# Mutating a minibinder against an ACB domain-containing protein

The target is an ACB domain-containing protein from Protostomia.

Target sequence: MTEVQTFDEAVSRVRDLTQKPSDDELLELYGLFKQATEGDNTADRPGITNLKGRYKWDSWTAKKGLSKEDAQNEYVAKVKQLMTKYEHS

Starting binder: SKAALADYIERRFEALGDVTPKDVVEILTEGKRRYRRLGGRDPRALRHFDLIIEENRKLLSNGGLFGPDPEIDPDEAFQDILRIMRENQ

Computed backbone of the complex, before any changes:
Amino acid sequence: MTEVQTFDEAVSRVRDLTQKPSDDELLELYGLFKQATEGDNTADRPGITNLKGRYKWDSWTAKKGLSKEDAQNEYVAKVKQLMTKYEHS
Amino acid sequence: SKAALADYIERRFEALGDVTPKDVVEILTEGKRRYRRLGGRDPRALRHFDLIIEENRKLLSNGGLFGPDPEIDPDEAFQDILRIMRENQ
């Protein structure tokens, strides 16, 4: 069993899950990934007919203020949680 | 008139504040029906109605949030519908 220690390893290993996480779990990962790679969200919020984009935008915005390093560490921790919860290859 | 319908659709969304996927589906399904009853038959407008409705139906089920993105941004599609309705008699 490969231990996940780095952000790059976590990004790779999340694809090894054989059971799909919930939309809420995937939103958390999305927000952390964007914060970890791009920092604070400065984009305009999508319009009311693009609710898919709005939910993702809100998840990223909720991470505002986390450093890229802290967001990377939280992403790693979340992937580890999901790998103990779900079946994976 | 089609322009009046476009204004009505915008007011319906504005009145809700927090719009849900169910709200989008309901308002635009009614909007498409009224558009057709007013003689609206622009195939681009009809396809854009369907695109937005279907994207929001997907959000009502788990897994729709991270499924494939549509070819056209739903917000652009919506603005195109409104433009078509306001410009064509």
């Amino acid at each position: 069993m490969t231990e996940v220690q780095t952000f790059d390893e976590a990004v790779s290993r999340v694809r090894d899950l054989t059971q799909k996480p919930s939309d809420d779990e995937l939103l958390e990962l999305y927000g952390l990934f964007k914060q970890a790679t791009e920092g604070d969200n400065t984009a305009d919020r999508p319009g009311i007919t693009n609710l898919k984009g709005r939910y993702k935008w809100d998840s990223w915005t909720a991470k505002k203020g986390l450093s890229k390093e802290d967001a990377q560490n939280e992403y790693v921790a979340k992937v580890k949680q999901l790998m103990t919860k779900y079946e994976h290859s | 008139s089609k322009a009046a319908l476009a204004d009505y659709i915008e007011r319906r969304f504005e009145a809700l504040g927090d719009v849900t996927p169910k709200d989008v589906v309901e308002i635009l399904t009614e909007g498409k029906r009224r558009y057709r009853r007013l003689g609206g038959r622009d195939p681009r407008a009809l396809r854009h109605f369907d695109l937005i409705i279907e994207e929001n139906r997907k959000l009502l089920s788990n897994g729709g949030l991270f499924g494939p993105d549509p070819e056209i941004d739903p917000d652009e599609a919506f603005q195109d519908i409104l433009r078509i309705m306001r410009e064509n008699q």

All structures and binding outcomes here are computational predictions, and none has been measured.

## Val19 to Phe and Leu59 to Glu

The binder's Val19, in a loop, touches target Ile48, while Leu59, in helix 3, rests against target Leu51 and Lys52. Mutating both is predicted to be very harmful, and no reliable complex emerges. Crowding by phenylalanine or a charge beside a leucine could each be responsible.

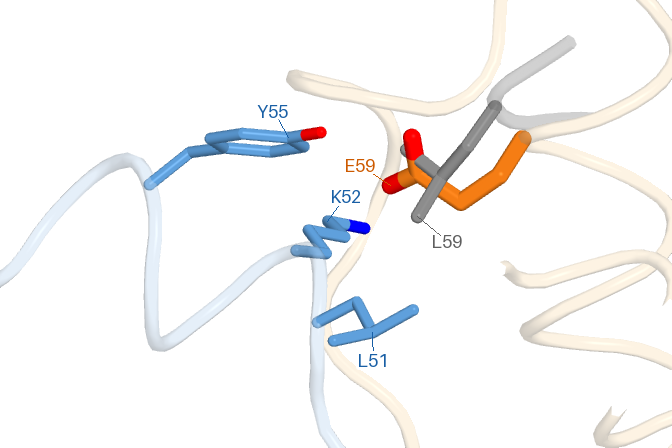
Leu59 to Glu near target Leu51, Lys52 and Tyr55, with the old side chain gray, the new one orange and target residues blue. Here and below, any dashes link polar atoms that lie close in one sampled model; the text counts only contacts that most of the models share.

## Pro74 to Ile

Pro74, in binder helix 4, touches target Asn50 and hydrogen-bonds through its backbone to Thr49. Isoleucine is predicted to be helpful, and this mutant becomes the running best.

Ile74 keeps only the Asn50 contact. Binder Asp75 gains packing and a hydrogen bond with Asn50, giving up its packing on Gly47 and one bond to Thr49. Binder Asp73 releases Asn50, and Val24 reaches Thr49. Removing proline's constraint may let the helix settle better against this target loop.

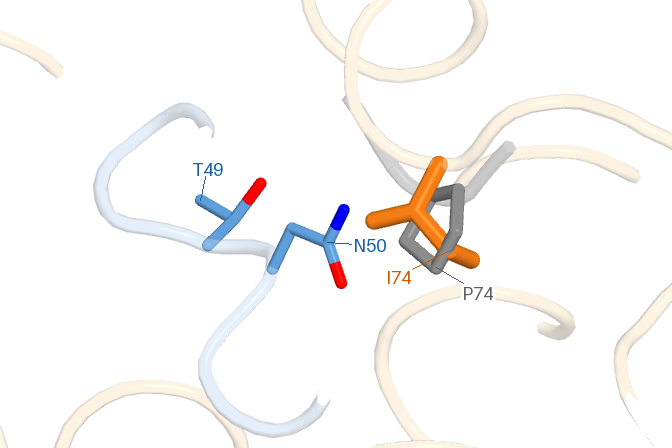
Pro74 to Ile beside target Thr49 and Asn50.

## Leu65 to Phe and Ile74 to Gln

Binder loop residue Leu65 nestles among target Asp23, Leu27, Lys52 and Tyr55, and Ile74 touches Asn50. The pair is predicted to be severely harmful, with no dependable placement of the binder. The ring may fit poorly, though glutamine could share the blame.

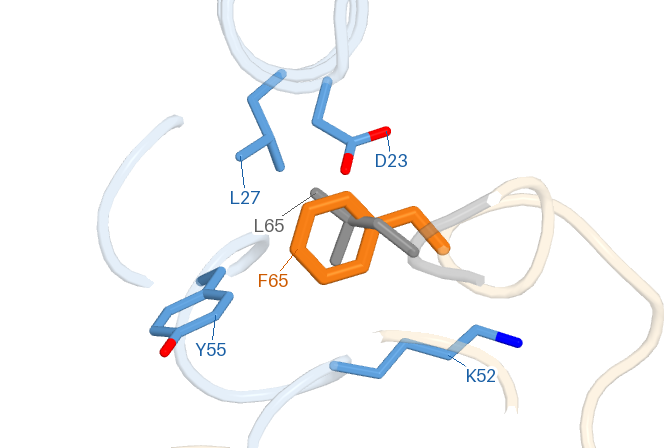
Leu65 to Phe among target Asp23, Leu27, Lys52 and Tyr55.

## Phe66 to Lys

In the same binder loop, Phe66 lies against target Leu26, Leu27, Tyr30 and Lys56. Lysine is predicted to be very harmful and leaves the binding mode uncertain. It probably fails to cover this hydrophobic patch, and brings a positive charge near Lys56.

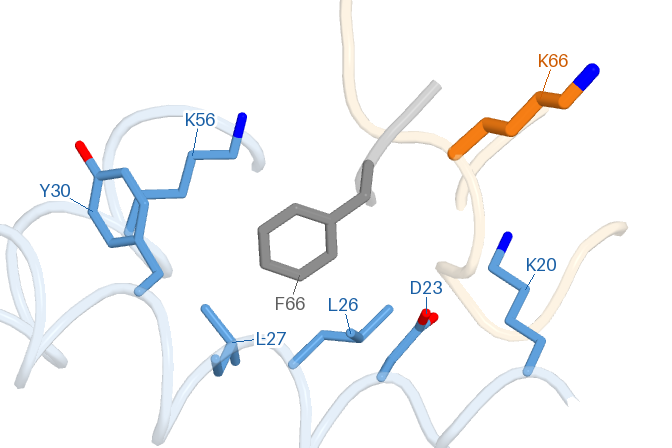
Phe66 to Lys, overlaid on the running best's pose, near target Leu26, Leu27, Tyr30 and Lys56.

## Leu65 to Asn

The binder's Leu65 spans target Asp23, Leu27, Lys52 and Tyr55. Making it asparagine is predicted to be strongly harmful.

Asn65 hydrogen-bonds to Asp23 but touches none of the other three. Binder Phe66 trades Tyr30 for Asp23 and Lys52, and Pro68 loses its backbone bond to Lys52. One exposed hydrogen bond apparently cannot replace the nonpolar packing.

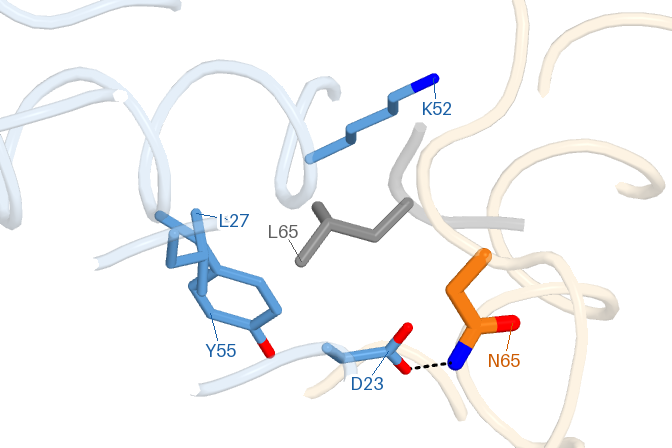
Leu65 to Asn with target Asp23, Leu27, Lys52 and Tyr55.

## Leu51 to Phe

The binder's own Leu51, in helix 3, has no consistent contact with the target. Phenylalanine here is predicted to be harmful. It makes no steady contact either, so the interface offers no explanation; the ring may disturb the binder's internal packing.

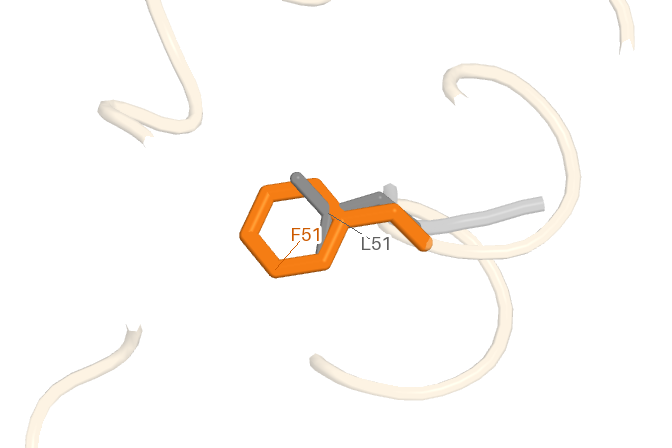
Binder Leu51 to Phe, with no target residue near enough to draw.

## Glu55 to Gln and Asp69 to Leu

Glu55, in binder helix 3, only grazes target Lys52, whereas loop residue Asp69 forms a salt bridge with it. Together the mutations are predicted to be very harmful, yielding no trustworthy complex. Both remove negative charge near the lysine; I suspect the salt bridge matters more, but they are not separated.

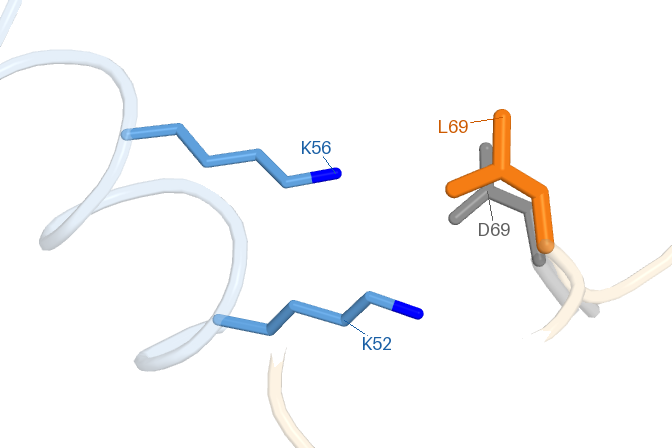
Asp69 to Leu near target Lys52 and Lys56.

## Pro68 to Leu and Phe78 to Arg

The binder's Pro68 hydrogen-bonds through its loop backbone to target Lys52, and Phe78, in helix 4, covers Thr49. This mutant is predicted to be highly harmful, and its docking is unresolved. A looser loop or a charge at a packing position could account for that.

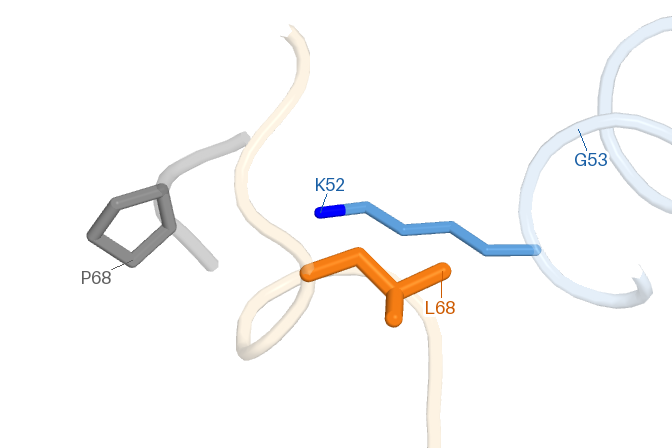
Pro68 to Leu, overlaid on the running best's pose, beside target Lys52 and Gly53.

## Asp69 to Phe and Phe78 to Leu

Binder Asp69 pairs with target Lys52, and Phe78 leans on Thr49. Replacing both is predicted to be very harmful, with no convincing pose. Again the salt bridge becomes impossible, although the smaller side chain at 78 may also contribute.

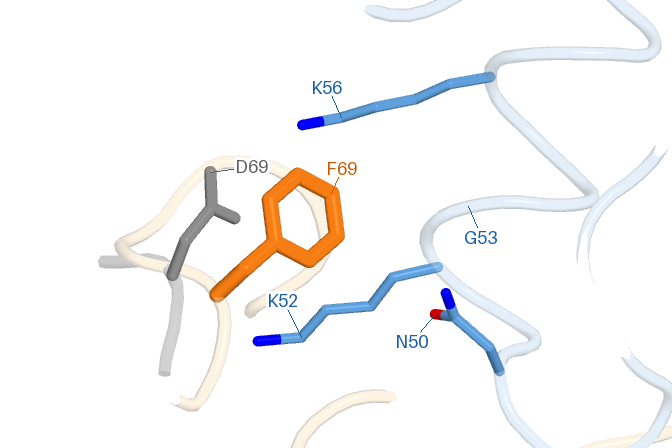
Asp69 to Phe near target Asn50, Lys52, Gly53 and Lys56.

## Phe66 to Trp and Ile74 to Asn

The binder's Phe66 occupies the target patch around Leu26, Leu27 and Tyr30, while Ile74 meets Asn50. The combination is predicted to be severely harmful, and the binder finds no clear position. Tryptophan may be too large, or position 74 may need to stay nonpolar.

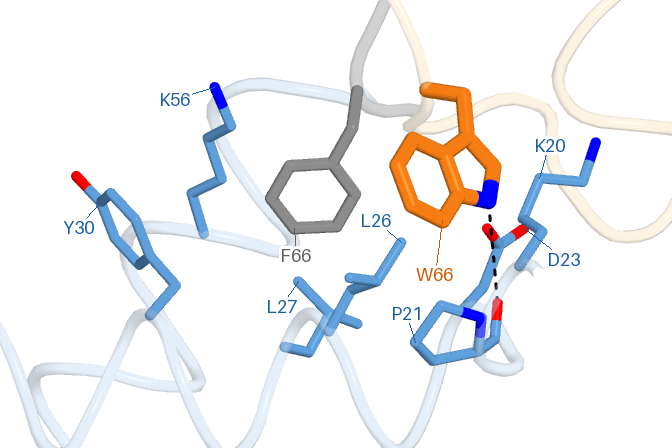
Phe66 to Trp near target Leu26, Leu27, Tyr30 and Lys56.

## Phe66 to Thr

Binder Phe66, which touches target Leu26, Leu27, Tyr30 and Lys56, now changes alone. Threonine is predicted to be harmful.

Thr66 reaches only target Lys20. Binder Leu65 lets go of Lys52 and Tyr55, and Pro68 loses its Lys52 bond, although Asp69 gains a salt bridge to Lys56. The ring seems to seat the whole loop.

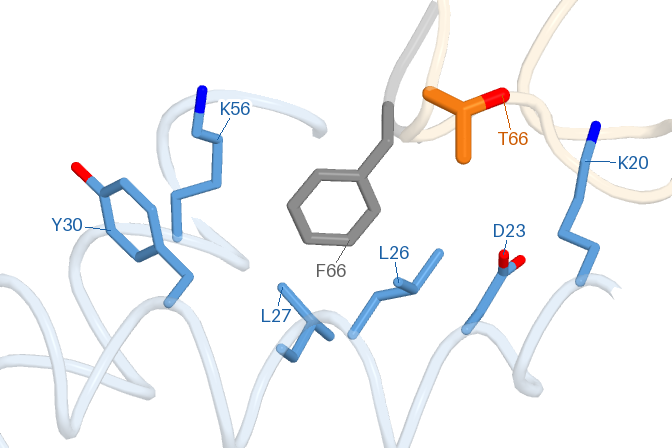
Phe66 to Thr near target Lys20, Leu26, Leu27, Tyr30 and Lys56.

## Phe66 to Leu

Leucine replaces the binder's ring on the same four target residues while keeping the position hydrophobic. It is predicted to be harmful.

Leu66 touches Lys20 and Leu26 but misses Leu27, Tyr30 and Lys56, and binder Leu65 and Pro68 lose the same contacts as with threonine. Hydrophobicity alone appears insufficient without phenylalanine's reach and flat face.

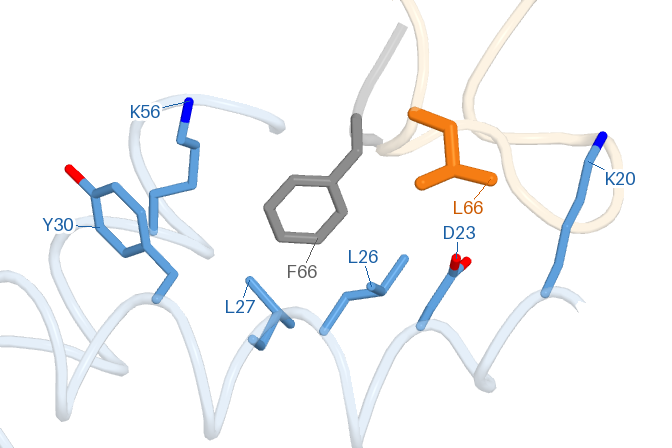
Phe66 to Leu near target Lys20, Leu26, Leu27, Tyr30 and Lys56.

## Leu65 to Ile

Binder Leu65, between target Asp23, Leu27, Lys52 and Tyr55, becomes its isomer. The swap is predicted to be harmless, with no clear gain, so the running best keeps leucine. Ile65 retains three partners and exchanges Lys52 for Lys56, suggesting that an aliphatic group of this size suffices.

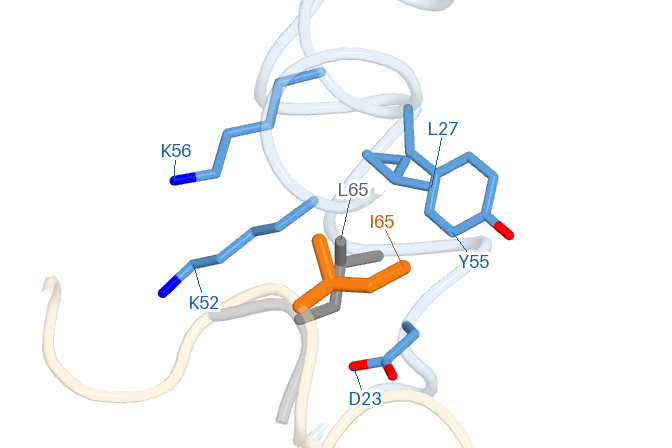
Leu65 to Ile among target Asp23, Leu27, Lys52, Tyr55 and Lys56.

## Phe13 to Trp and Leu65 to Asp

Phe13, in binder helix 1, contacts target Ile48 and Thr49, and Leu65 sits by Asp23 and Leu27. These mutations are predicted to be very harmful, giving no credible complex. Aspartate would shed nonpolar packing and face another acid, but tryptophan's share is unknown.

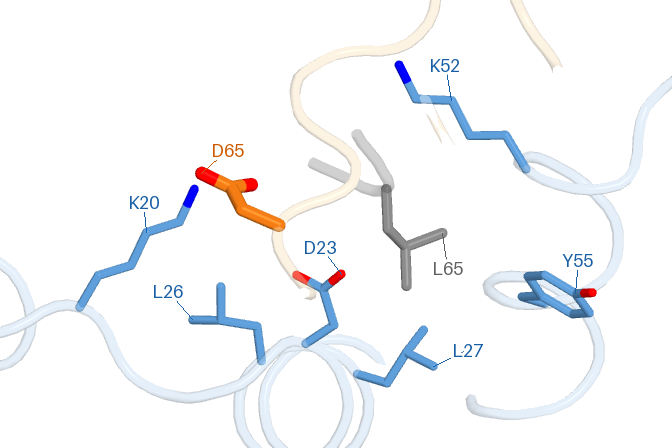
Leu65 to Asp, overlaid on the running best's pose, near target Asp23, Leu27, Lys52 and Tyr55.

## Leu65 to Tyr

Here an aromatic replaces the binder's Leu65 against target Asp23, Leu27, Lys52 and Tyr55. It is predicted to be strongly harmful. Tyr65 keeps all but Lys52, which also loses its bond to binder Pro68. The extra bulk may displace the loop, though these modest contact changes hardly explain so large an effect.

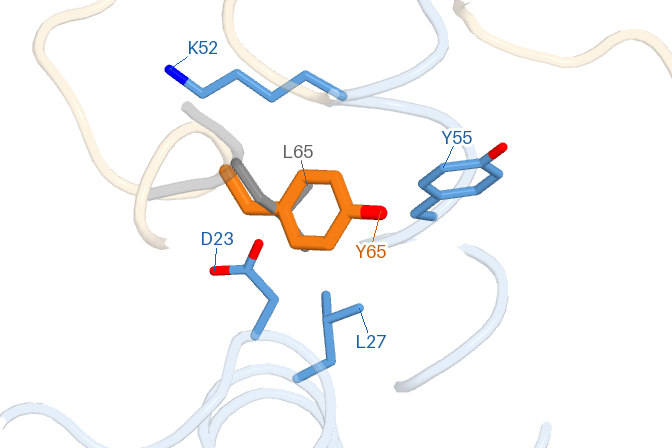
Leu65 to Tyr among target Asp23, Leu27, Lys52 and Tyr55.

## Ile52 to Arg

Ile52, in binder helix 3, just brushes target Thr49. Arginine is predicted to be very harmful, leaving no reliable pose. So faint a contact cannot explain this; perhaps a long, charged side chain disrupts the helix packing or crowds the target loop.

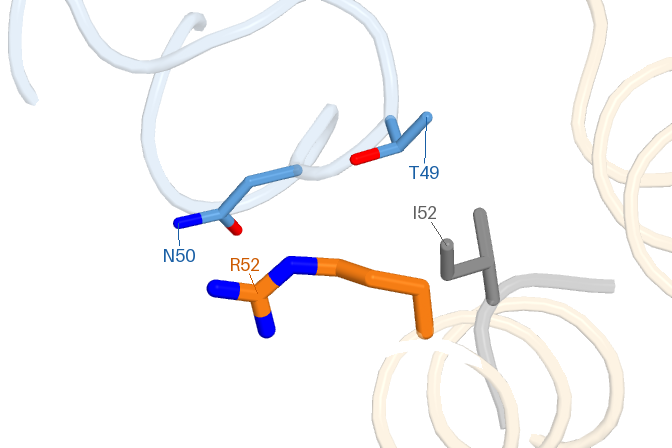
Binder Ile52 to Arg near target Thr49 and Asn50.

## Phe13 to Leu and Phe78 to Trp

The binder's Phe13 touches target Ile48 and Thr49, and Phe78 also touches Thr49. The double mutation is predicted to be helpful, and both changes enter the running best.

Leu13 keeps only Ile48, while Trp78 stays on Thr49. One side chain shrinking as the other grows may improve the fit around the target loop, but neither can be credited alone.

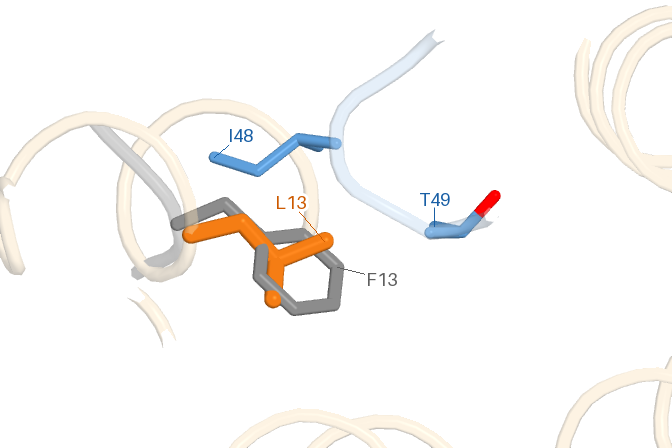
Phe13 to Leu beside target Ile48 and Thr49.

## Asp42 to His and Asn62 to Pro

Both lie in binder loops: Asp42 has no steady target partner, and Asn62 hydrogen-bonds to the backbone of target Asp23. This pair is predicted to be helpful and is carried forward.

His42 still makes no steady contact, and Pro62 only skims Asp23, so the contacts do not explain the gain. Proline might stiffen the loop carrying Leu65 and Phe66, though histidine could contribute too.

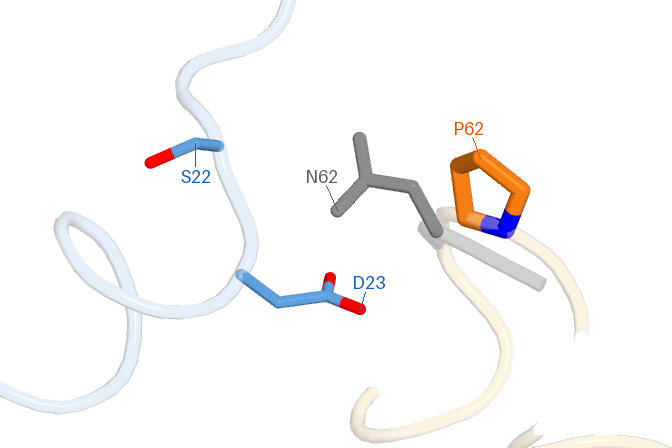
Asn62 to Pro beside target Ser22 and Asp23.

## Leu59 to Glu and Phe66 to Gln

Binder Leu59 rests on target Leu51 and Lys52, and Phe66 on Leu26, Leu27, Tyr30 and Lys56. The mutant is predicted to be very harmful, with no well-defined complex. Two hydrophobic contacts turn polar at once, and either could be responsible.

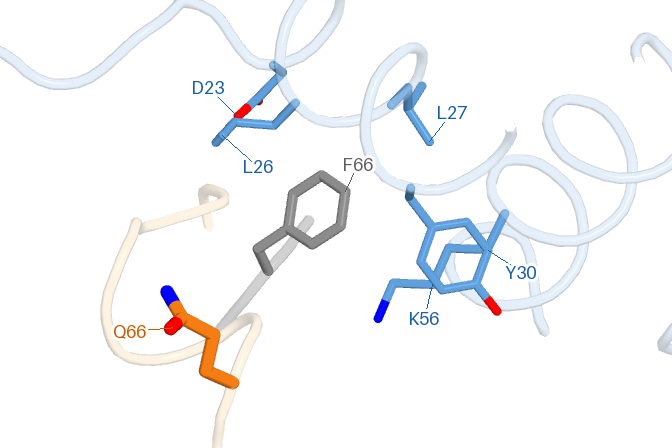
Phe66 to Gln, overlaid on the running best's pose, near target Leu26, Leu27, Tyr30 and Lys56.

## The overall best design

The best design carries Phe13 to Leu, Asp42 to His, Asn62 to Pro, Pro74 to Ile and Phe78 to Trp. It is predicted to bind far better than the start, through a confidently modelled interface.

Final binder: SKAALADYIERRLEALGDVTPKDVVEILTEGKRRYRRLGGRHPRALRHFDLIIEENRKLLSPGGLFGPDPEIDIDEAWQDILRIMRENQ

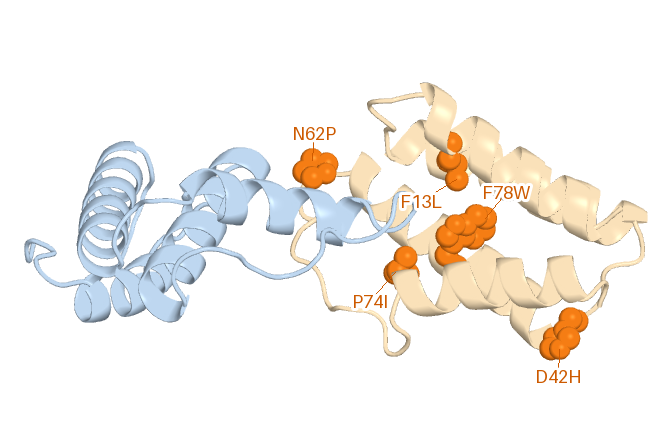
The final complex, with the target pale blue, the binder pale orange and the mutated side chains as orange spheres.

## What this target wants

The predictions favor a binder loop that covers the target's helical patch around Leu26, Leu27, Tyr30 and Tyr55, with phenylalanine at 66 and leucine or isoleucine at 65. The backbones of binder Gly63 and Gly67 hydrogen-bond to target Asp23 and Lys52. Asp69, paired with Lys52, and Leu59, against target Leu51, look worth keeping, though both were changed only in double mutants.

Around the target loop from Pro46 to Asn50, the favored design has nonpolar residues: Leu13 and Val19 on Ile48, Val24 and Trp78 on Thr49, and Ile74 on Asn50. Binder Asn56 and Asp75 add hydrogen bonds.

The predictions argue against polar or aromatic residues at 65, smaller or charged ones at 66, and phenylalanine at binder position 51 or arginine at 52, even though those two positions scarcely meet the target.